# A helical minibinder against NuoE from Chloroflexota

The target was NuoE, a subunit of the respiratory enzyme NADH-quinone oxidoreductase, from Chloroflexota.

Target sequence: MGLRETYAAEIDALLARYAQPRSAVLALLYLAQDEYGHLTDAAVREVAELIGVPPTDVFEVAGFYSLLYRQPVGRWVLQVCDDVPCCFCGAEELISALQDTLGIRVDQTTADGMFTLQRVKCLADCNRAPLLQANLEYYGNLEPAKIGELLDTLRARAASGEALSVSGRFAGQ

The starting binder, 66 residues long, had this sequence: GYEAIRRDMEENLEEFAKSDRYSDELRREARRVLADADEAEDEEEEEIVVHRMERIFLLFMRELLQ

Backbone model:
């Protein structure tokens, strides 16, 4: 089922906001990501077709932003800053603790589809390092030894059906 | 390119911040990040501000689509 079939009203609302259709590329990519869980080549081409721009322009945008995912991801995408200031404040220890606790490596997803772990260059809050972003939420001043408590909280929120996405729908639902 | 992608984001946030459809707090945050973007002095500061703009853009979309 395509984006128009699922999101006709939302697409119309988004397109009405822009004088130029190409300005809606980013918004449509996040909507496609909510629908498909990640941005497959087909999803990117669907967005390009909807607004009448070359697919290469849309692929460029999809590859630019850290909250656009080109590979399958879990319900929670945990992004840890590994930039130099964060390295001095325990970012590598946090990443190691997450890998150990979750049983995955960076860029992998847990077998139950709950968590993906990623490294990113910047999360815009280095003064609170070590920090991570879980979808749209920042968690700073983290203690690697207590990371299990955060993970348990995130699992419970997802199990309760909390919306974790832009459209209010979970990815892959 | 990069400059066109960033320009599109800035224009999106400018238009969202003008609309009273969105919460006053989110609109103020958008204006703050746009001012910080104008004042960014090095590559690290620019990367920080781009990430902030991306996140704020998504929060606007959540308000729009709810």
């Amino acid at each position: 089922m395509g984006l128009r079939e699922t999101y006709a009203a939302e697409i119309d609302a988004l397109l009405a906001r822009y004088a130029q259709p190409r300005s809606a590329v980013l918004a449509l990519l996040y909507l496609a990501q909510d629908e498909y869980g990640h941005l497959t080549d087909a999803a990117v081409r669907e967005v390009a077709e909807l607004i009448g721009v070359p697919p290469t322009d849309v692929f460029e945008v999809a590859g630019f932003y850290s909250l656009l995912y080109r590979q399958p991801v879990g319900r929670w995408v945990l992004q840890v800053c590994d930039d130099v200031p964060c390295c001095f404040c325990g970012a590598e220890e946090l990443i190691s603790a997450l890998q150990d606790t979750l049983g995955i490596r960076v860029d992998q997803t847990t077998a139950d589809g709950m968590f993906t772990l990623q490294r990113v260059k910047c999360l815009a809050d280095c003064n609170r390092a070590p920090l991570l972003q879980a979808n749209l939420e920042y968690y700073g001043n983290l203690e690697p030894a207590k990371i299990g408590e955060l993970l348990d909280t995130l699992r419970a929120r997802a199990a309760s059906g909390e919306a974790l996405s832009v459209s209010g729908r979970f990815a892959g639902q | 390119g990069y400059e066109a992608i960033r320009r599109d984001m800035e224009e999106n946030l400018e238009e969202f911040a003008k609309s009273d459809r969105y919460s006053d707090e989110l609109r103020r945050e958008a204006r703050r990040v746009l001012a910080d973007a104008d004042e960014a002095e090095d590559e690290e500061e620019e990367e920080i501000v781009v990430h902030r703009m991306e996140r704020i853009f998504l929060l606007f979309m959540r308000e729009l689509l709810q």

The site ran from a helical surface of the target, bearing Tyr18, Leu26, Tyr30 and Phe64, across the loop from Tyr65 to Leu68, to the strands and loops around Lys121, Leu136 and Val166. The binder covered it with its first and third helices. Nothing here was measured: every structure and outcome is a computed prediction.

Each variant was made from the baseline, the best design up to that point, and compared with it. Substitutions always refer to the binder.

## The Arg17 edge and the middle of helix 3

S19E gave a predicted gain in binding. The binder's Ser19, in a loop, had only grazed the target's Arg17, whereas the longer, negatively charged glutamate formed a salt bridge with it. The binder's Phe16 also settled against Arg17, although its Leu64 lost touch with the target's Leu14. The new charge pair probably accounted for the gain, and this variant became the baseline.

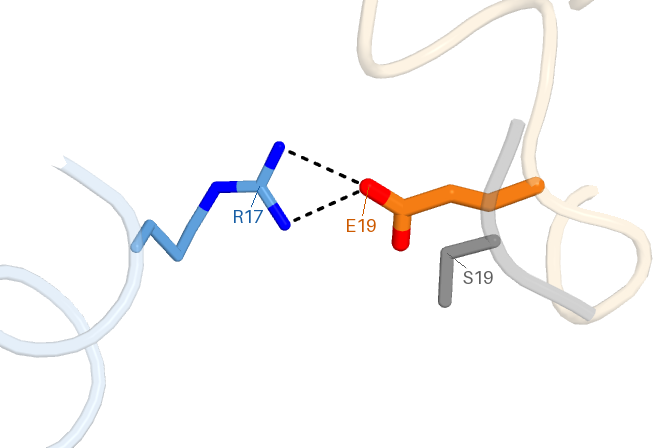
S19E beside the target's Arg17, with the old side chain in gray, the new one in orange and target residues in blue. Here and below, any dashes link polar atoms that lie close in one sampled model; the description keeps to bonds found in a majority of the models.

E54D was predicted to destabilize the complex severely. From helix 3, the binder's Glu54 had hydrogen-bonded to the target's Tyr30 and Ser66 and to the backbone of Ser66 and Leu67. Aspartate kept the bond to Tyr30 and a contact with Tyr65 but lost the bonds to the loop. It has the same charge and is one methylene shorter, so reach appeared to be essential.

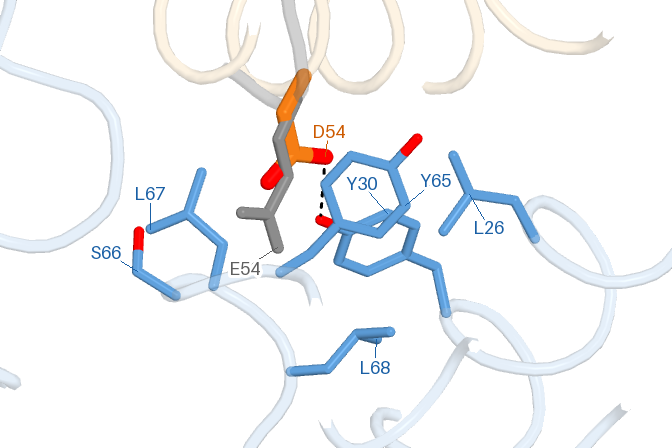
E54D among the target's Tyr30, Tyr65, Ser66, Leu67 and Leu68.

With M61V, predicted binding was essentially unchanged. Met61, late in the binder's helix 3, had rested against the target's Ala27, Tyr30 and Val166, and the shorter valine reached only Ala27. The additional packing evidently added little, and methionine was retained.

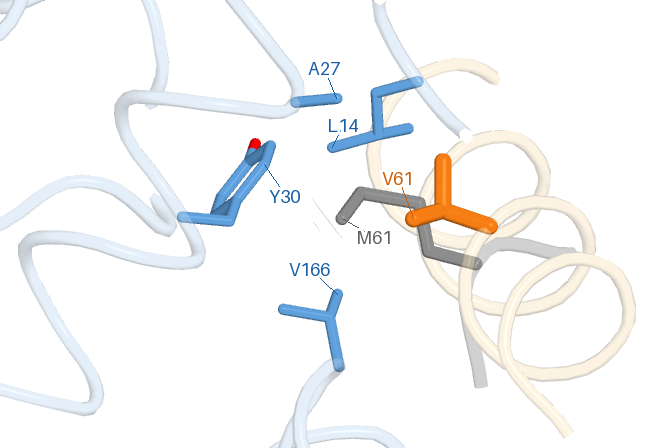
M61V near the target's Leu14, Ala27, Tyr30 and Val166.

F57M made the design much less likely to bind, by the model. The binder's Phe57 had filled a hydrophobic patch formed by the target's Leu26, Ala27 and Tyr30. Methionine left that patch for Tyr18, and the binder's Ile5 came away from the target's Glu60, Phe64 and Tyr65. A broad, rigid ring seemed to seat the binder in a way that a flexible chain could not.

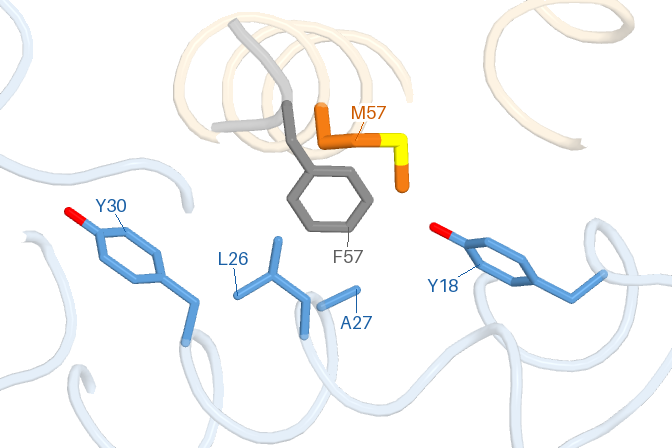
F57M with the target's Tyr18, Leu26, Ala27 and Tyr30.

## Helix 1 and the surface around Tyr18 and Tyr30

The combination D8H/N12L/E19S brought a large predicted loss. In helix 1, the binder's Asp8 had formed a salt bridge with the target's Arg22, and its Asn12 a hydrogen bond with Tyr18. His8 made no lasting contact, Leu12 touched Tyr18 without bonding to it, and the return to Ser19 removed the bridge to Arg17. These polar interactions disappeared together, so their separate costs could not be told apart.

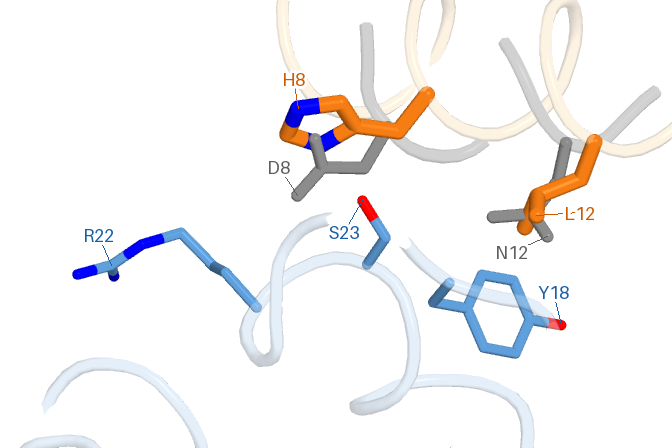
N12L and D8H facing the target's Tyr18, Arg22 and Ser23.

Predicted binding was also reduced by Y2H/M9A/E19F. Near the start of the binder, histidine kept Tyr2's contact with the target's Phe64 but not the one with Glu60. Alanine was too short to replace Met9 against the target's Leu26 and Tyr65, and Phe19 lay against Arg17 with no charge to offer it. Thinner packing and the missing salt bridge may both have contributed.

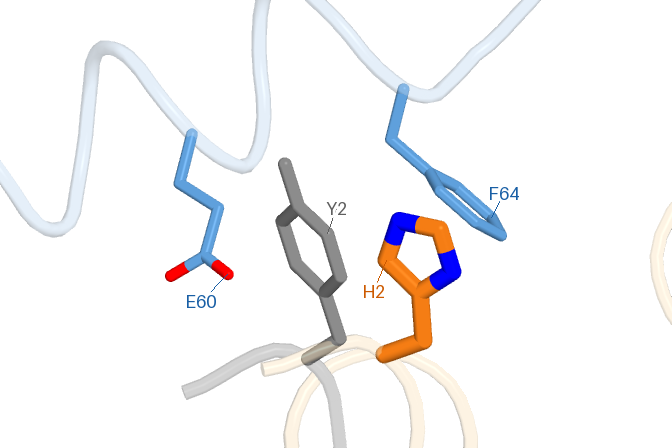
Y2H next to the target's Glu60 and Phe64.

F57Y led to a predicted loss. The binder's new tyrosine preserved the ring contacts with the target's Leu26, Ala27 and Tyr30, and added hydrogen bonds to Tyr18 and the Ala27 backbone. However, the binder's Asn12 lost its own bond to Tyr18. The hydroxyl may have displaced an existing partner while paying the cost of leaving water, a reminder that added hydrogen bonds need not help.

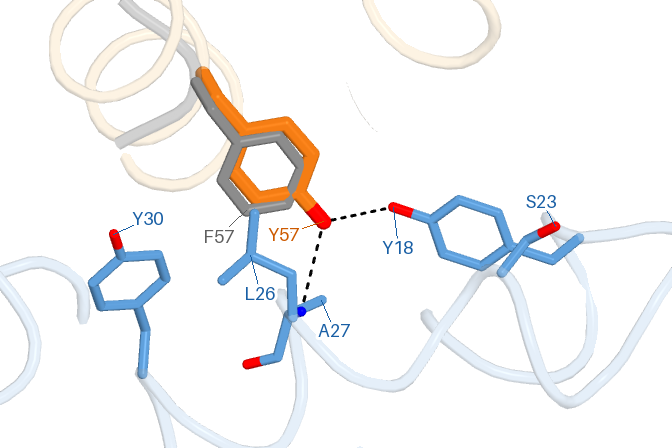
F57Y among the target's Tyr18, Ser23, Leu26, Ala27 and Tyr30.

By the model, A4G/E47Q/E54L was far less likely to bind than the baseline. The binder's Ala4, in helix 1, and Glu47, in helix 3, had only brushed the target, though glycine can weaken a helix. Leu54 still touched the target's Tyr65 and Leu67 but could make none of the glutamate's hydrogen bonds. Given the E54D result, this was the likeliest cause, although the variant did not isolate it.

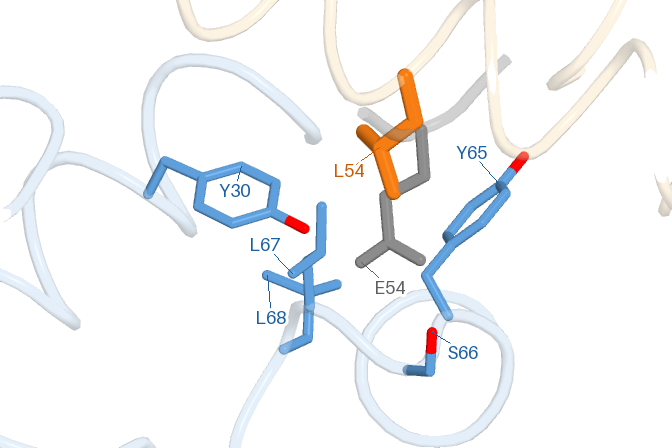
E54L against the target's Tyr30 and the loop from Tyr65 to Leu68.

N12H was predicted to stabilize the complex. Like the asparagine it replaced in the binder's helix 1, histidine hydrogen-bonded to the target's Tyr18. It also reached Ser23, lying against that residue and bonding to its backbone. The larger polar side chain apparently extended the interface without giving anything up, and His12 joined Glu19 in the baseline.

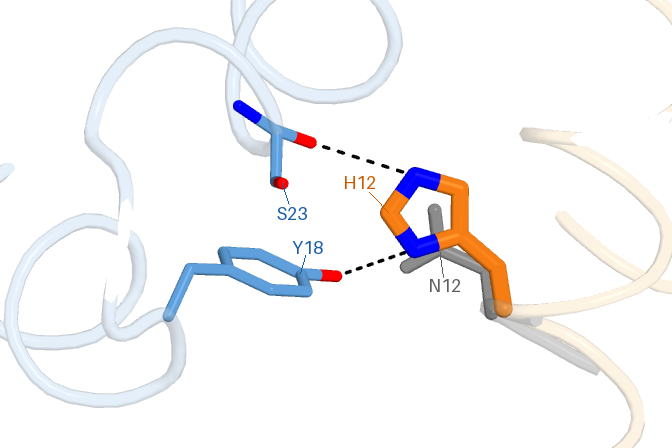
N12H with the target's Tyr18 and Ser23.

## Along helix 3 and at the binder's ends

H12Q/E47R/M61L left predicted binding about where it was. The binder's Gln12 kept the hydrogen bonds to the target's Tyr18 and Ser23 backbone, suggesting that another polar side chain of sufficient length could serve. Arg47 skimmed the target's Lys121, as glutamate had, despite the reversed charge. Leu61 held on to the target's Ala27 and Val166 while trading Leu14 for Tyr30. None of these substitutions was carried forward.

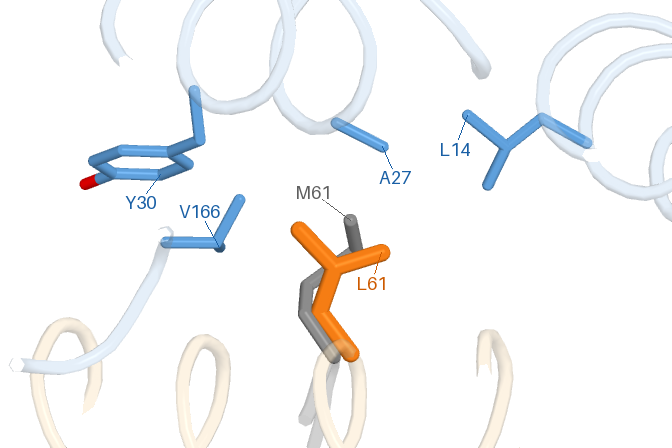
M61L near the target's Leu14, Ala27, Tyr30 and Val166.

For I48A/V49I/L65F, all in helix 3, predicted binding was improved. The binder's Ala48 touched the target's Lys121 and Cys122, where isoleucine had touched Cys122 and Ala124, and residue 49 had no stable contact in either form. Phe65 kept leucine's contacts with the target's Glu10 and Leu14 and extended to Val166. The binder's Met61 also gained the target's Leu31, while its Leu58 lost Val166. Fuller packing at the helix end was a plausible explanation, but no substitution was tested alone, and all three entered the baseline.

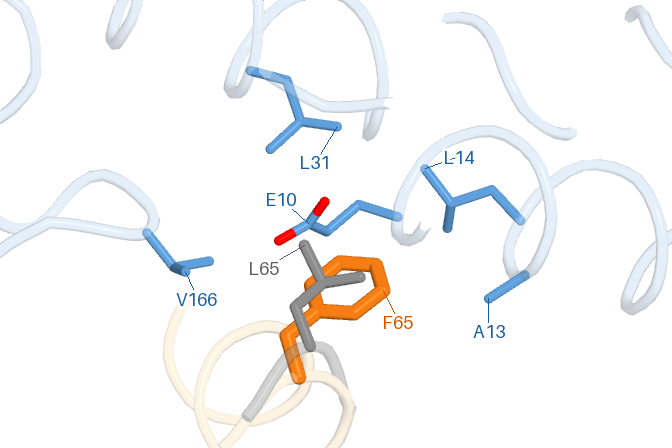
L65F among the target's Glu10, Ala13, Leu14, Leu31 and Val166.

G1S produced neither a predicted gain nor a loss. The binder's first residue went from a glancing contact with the target's Glu60 to a backbone hydrogen bond with it. Such a bond at an exposed chain end was probably worth little, and glycine stayed.

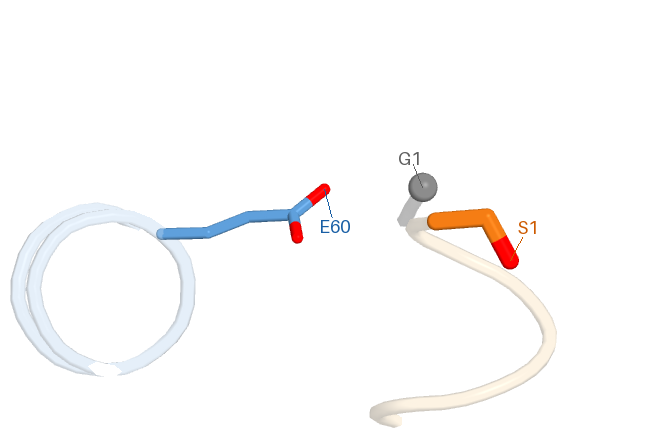
G1S beside the target's Glu60.

R55A was predicted to destabilize the complex. Arg55, in the binder's helix 3, had hydrogen-bonded to the backbone of the target's Leu136 and stretched along Leu136 and Tyr138. Alanine made only faint contacts nearby. Removing the long side chain took away both the bond and the packing, which likely explained the loss.

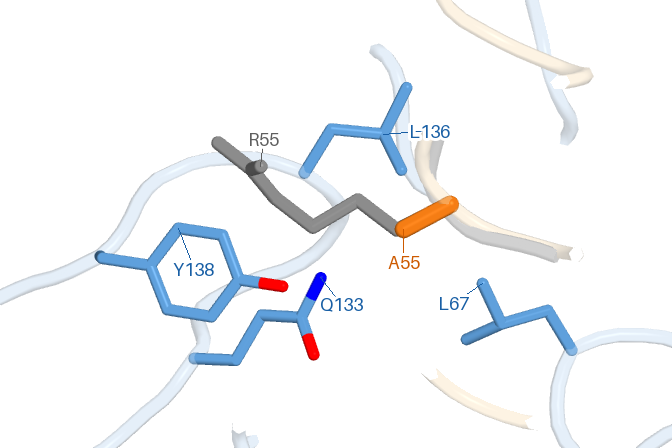
R55A with the target's Leu67, Gln133, Leu136 and Tyr138.

A large predicted loss followed V50F. Valine and phenylalanine at this position of the binder's helix 3 both met the target's Phe64 and Tyr65, so the ring gained no new partner. Elsewhere, the binder's Ile5 lost its backbone hydrogen bond with the target's Tyr65, its Met9 lost Leu26, and its Glu47 lost Lys121. The bulk may have wedged the two proteins apart where valine had fitted closely.

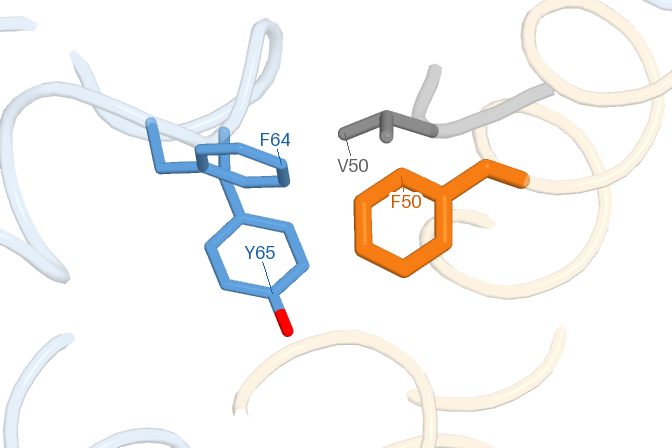
V50F against the target's Phe64 and Tyr65.

## The flanks of the site, from Arg17 to Val166

With E19L, the design was less likely to bind, by the model. Leucine in the binder's loop gave up the salt bridge and hardly reached the target's Arg17. Taken with S19E, this pointed to negative charge, more than side-chain size, as the useful property here.

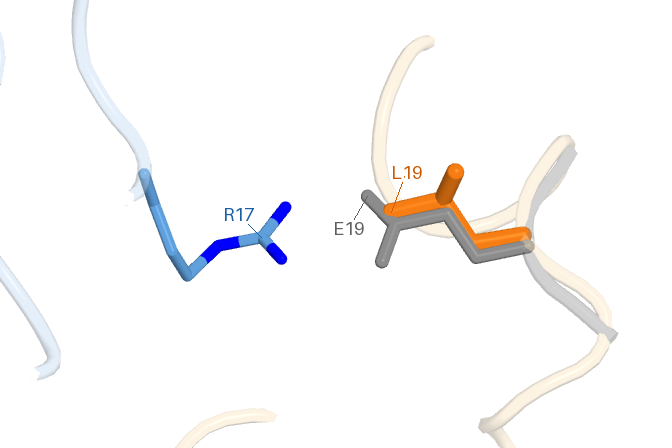
E19L beside the target's Arg17.

R62F sharply reduced predicted binding. Arg62, late in the binder's helix 3, had sat loosely near the target's Leu136 and the stretch from Leu164 to Val166. Phenylalanine pressed against Leu136, Arg169 and Phe170, and the binder's Met61 and Phe65 also picked up Phe170. Nearer the center, however, the binder's His51 lost its contact with the target's Leu67 and its hydrogen bond to Gln79, and its Glu54 lost a bond to the Leu68 backbone. New packing at the rim seemed to come at the expense of the central polar network.

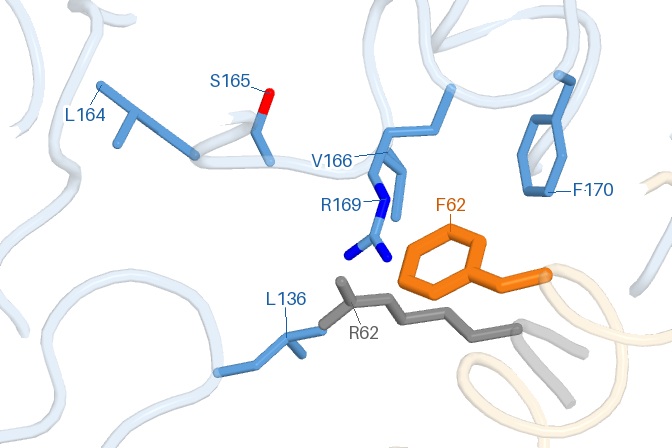
R62F with the target's Leu136, Leu164, Ser165, Val166, Arg169 and Phe170.

R62Q made no appreciable difference to predicted binding. The binder's glutamine rested against the target's Val166, and its Leu58 shifted from the target's Ser167 to Val166. The position apparently accepted a flexible polar side chain with or without a charge. Arginine remained in the baseline.

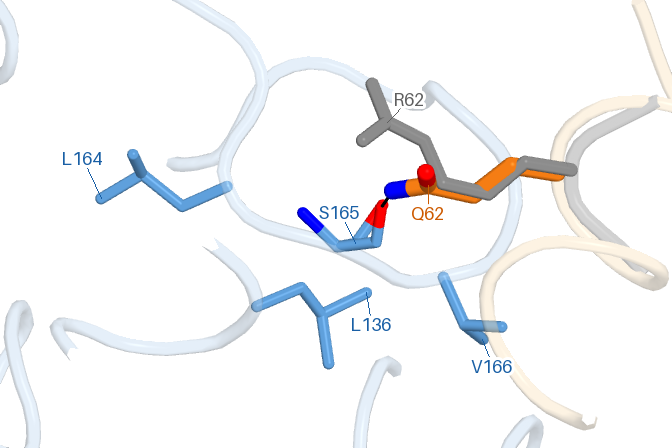
R62Q near the target's Leu136, Leu164, Ser165 and Val166.

Y2L/M9L/M61L was predicted to destabilize the complex greatly. The binder's Leu2 still touched the target's Phe64, but its Leu9 kept Leu26 without Tyr65, and its Leu61 retained only Ala27. The binder's Ile5 also lost the target's Glu60 and Phe64 and its backbone bond with Tyr65. Because leucine at position 61 had been tolerated in another combination, a loosened helix 1 was the more likely, though unproven, explanation.

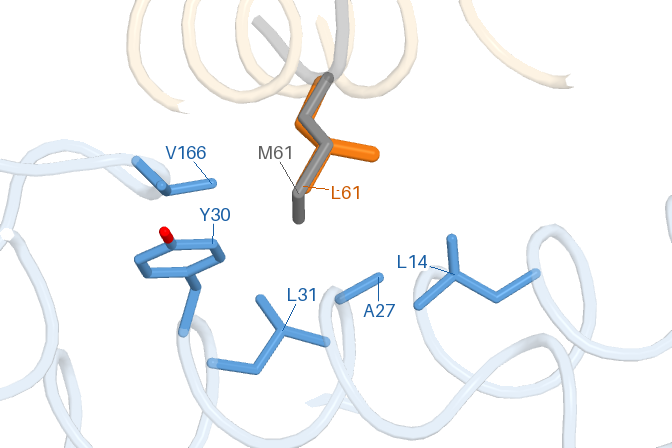
M61L with the target's Leu14, Ala27, Tyr30, Leu31 and Val166.

Y2I/E19K/R55H resulted in a large predicted loss. The binder's Ile2 maintained contact with the target's Phe64, and its His55 reproduced arginine's contacts with Leu136 and Tyr138, including the backbone bond. Lys19, however, put a positive charge beside the target's Arg17. The binder's Phe16 left Arg17, and its His51 lost the bond to the target's Gln79. Repulsion in place of a salt bridge fitted the other results at position 19, but the accompanying substitutions may have shared the blame.

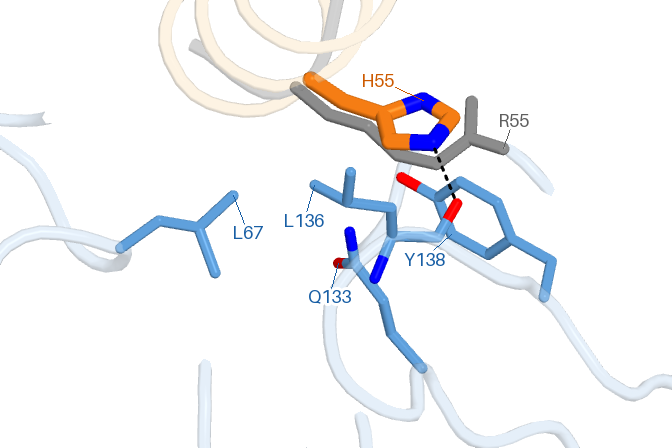
R55H among the target's Leu67, Gln133, Leu136 and Tyr138.

## The assembled interface

The best design overall carried N12H/S19E/I48A/V49I/L65F. By the model it was far more likely to bind than the starting design, and its interface was predicted with confidence.

Final sequence: GYEAIRRDMEEHLEEFAKEDRYSDELRREARRVLADADEAEDEEEEEAIVHRMERIFLLFMRELFQ

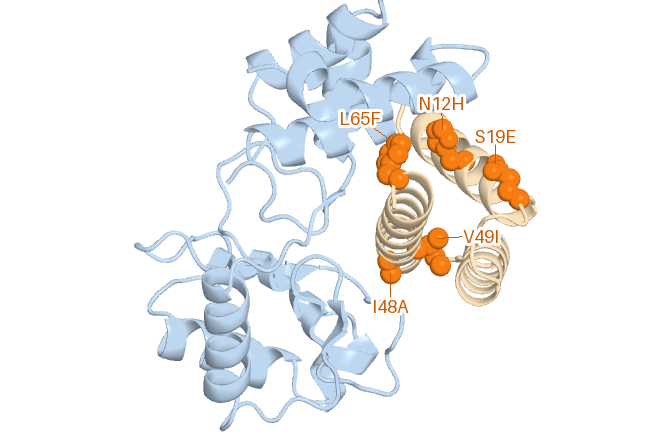
The whole final complex, with the target in pale blue, the binder in pale orange and side chains that differ from the start as orange spheres.

The predictions favored a binder anchored by the middle of helix 3. Position 54 needed glutamate, long enough to hydrogen-bond to the target's Tyr30 and the loop from Ser66 to Leu68. Position 57 did best with phenylalanine against the target's Leu26, Ala27 and Tyr30, and position 50 with a compact valine against Phe64 and Tyr65. Position 55 favored a side chain able to reach the target's Leu136 backbone and Tyr138, as arginine did. The binder's His51 and Leu58 also lay in this core but were never varied.

Around the core, the predictions favored an acidic residue at binder position 19, opposite the target's Arg17, and a polar residue such as histidine at position 12, spanning Tyr18 and Ser23. Tyr2 and Met9 of the binder were best left in place and its Phe65 was worth keeping, although that evidence came only from combined substitutions. Binder positions 1 and 61 allowed some latitude, and position 62 accepted glutamine.

The changes to avoid, by the model, were a shorter or nonpolar residue at binder position 54, methionine or tyrosine at 57, alanine at 55, loss or reversal of the charge at 19, and a bulky ring at 50 or 62, where the predicted complex lost established contacts elsewhere.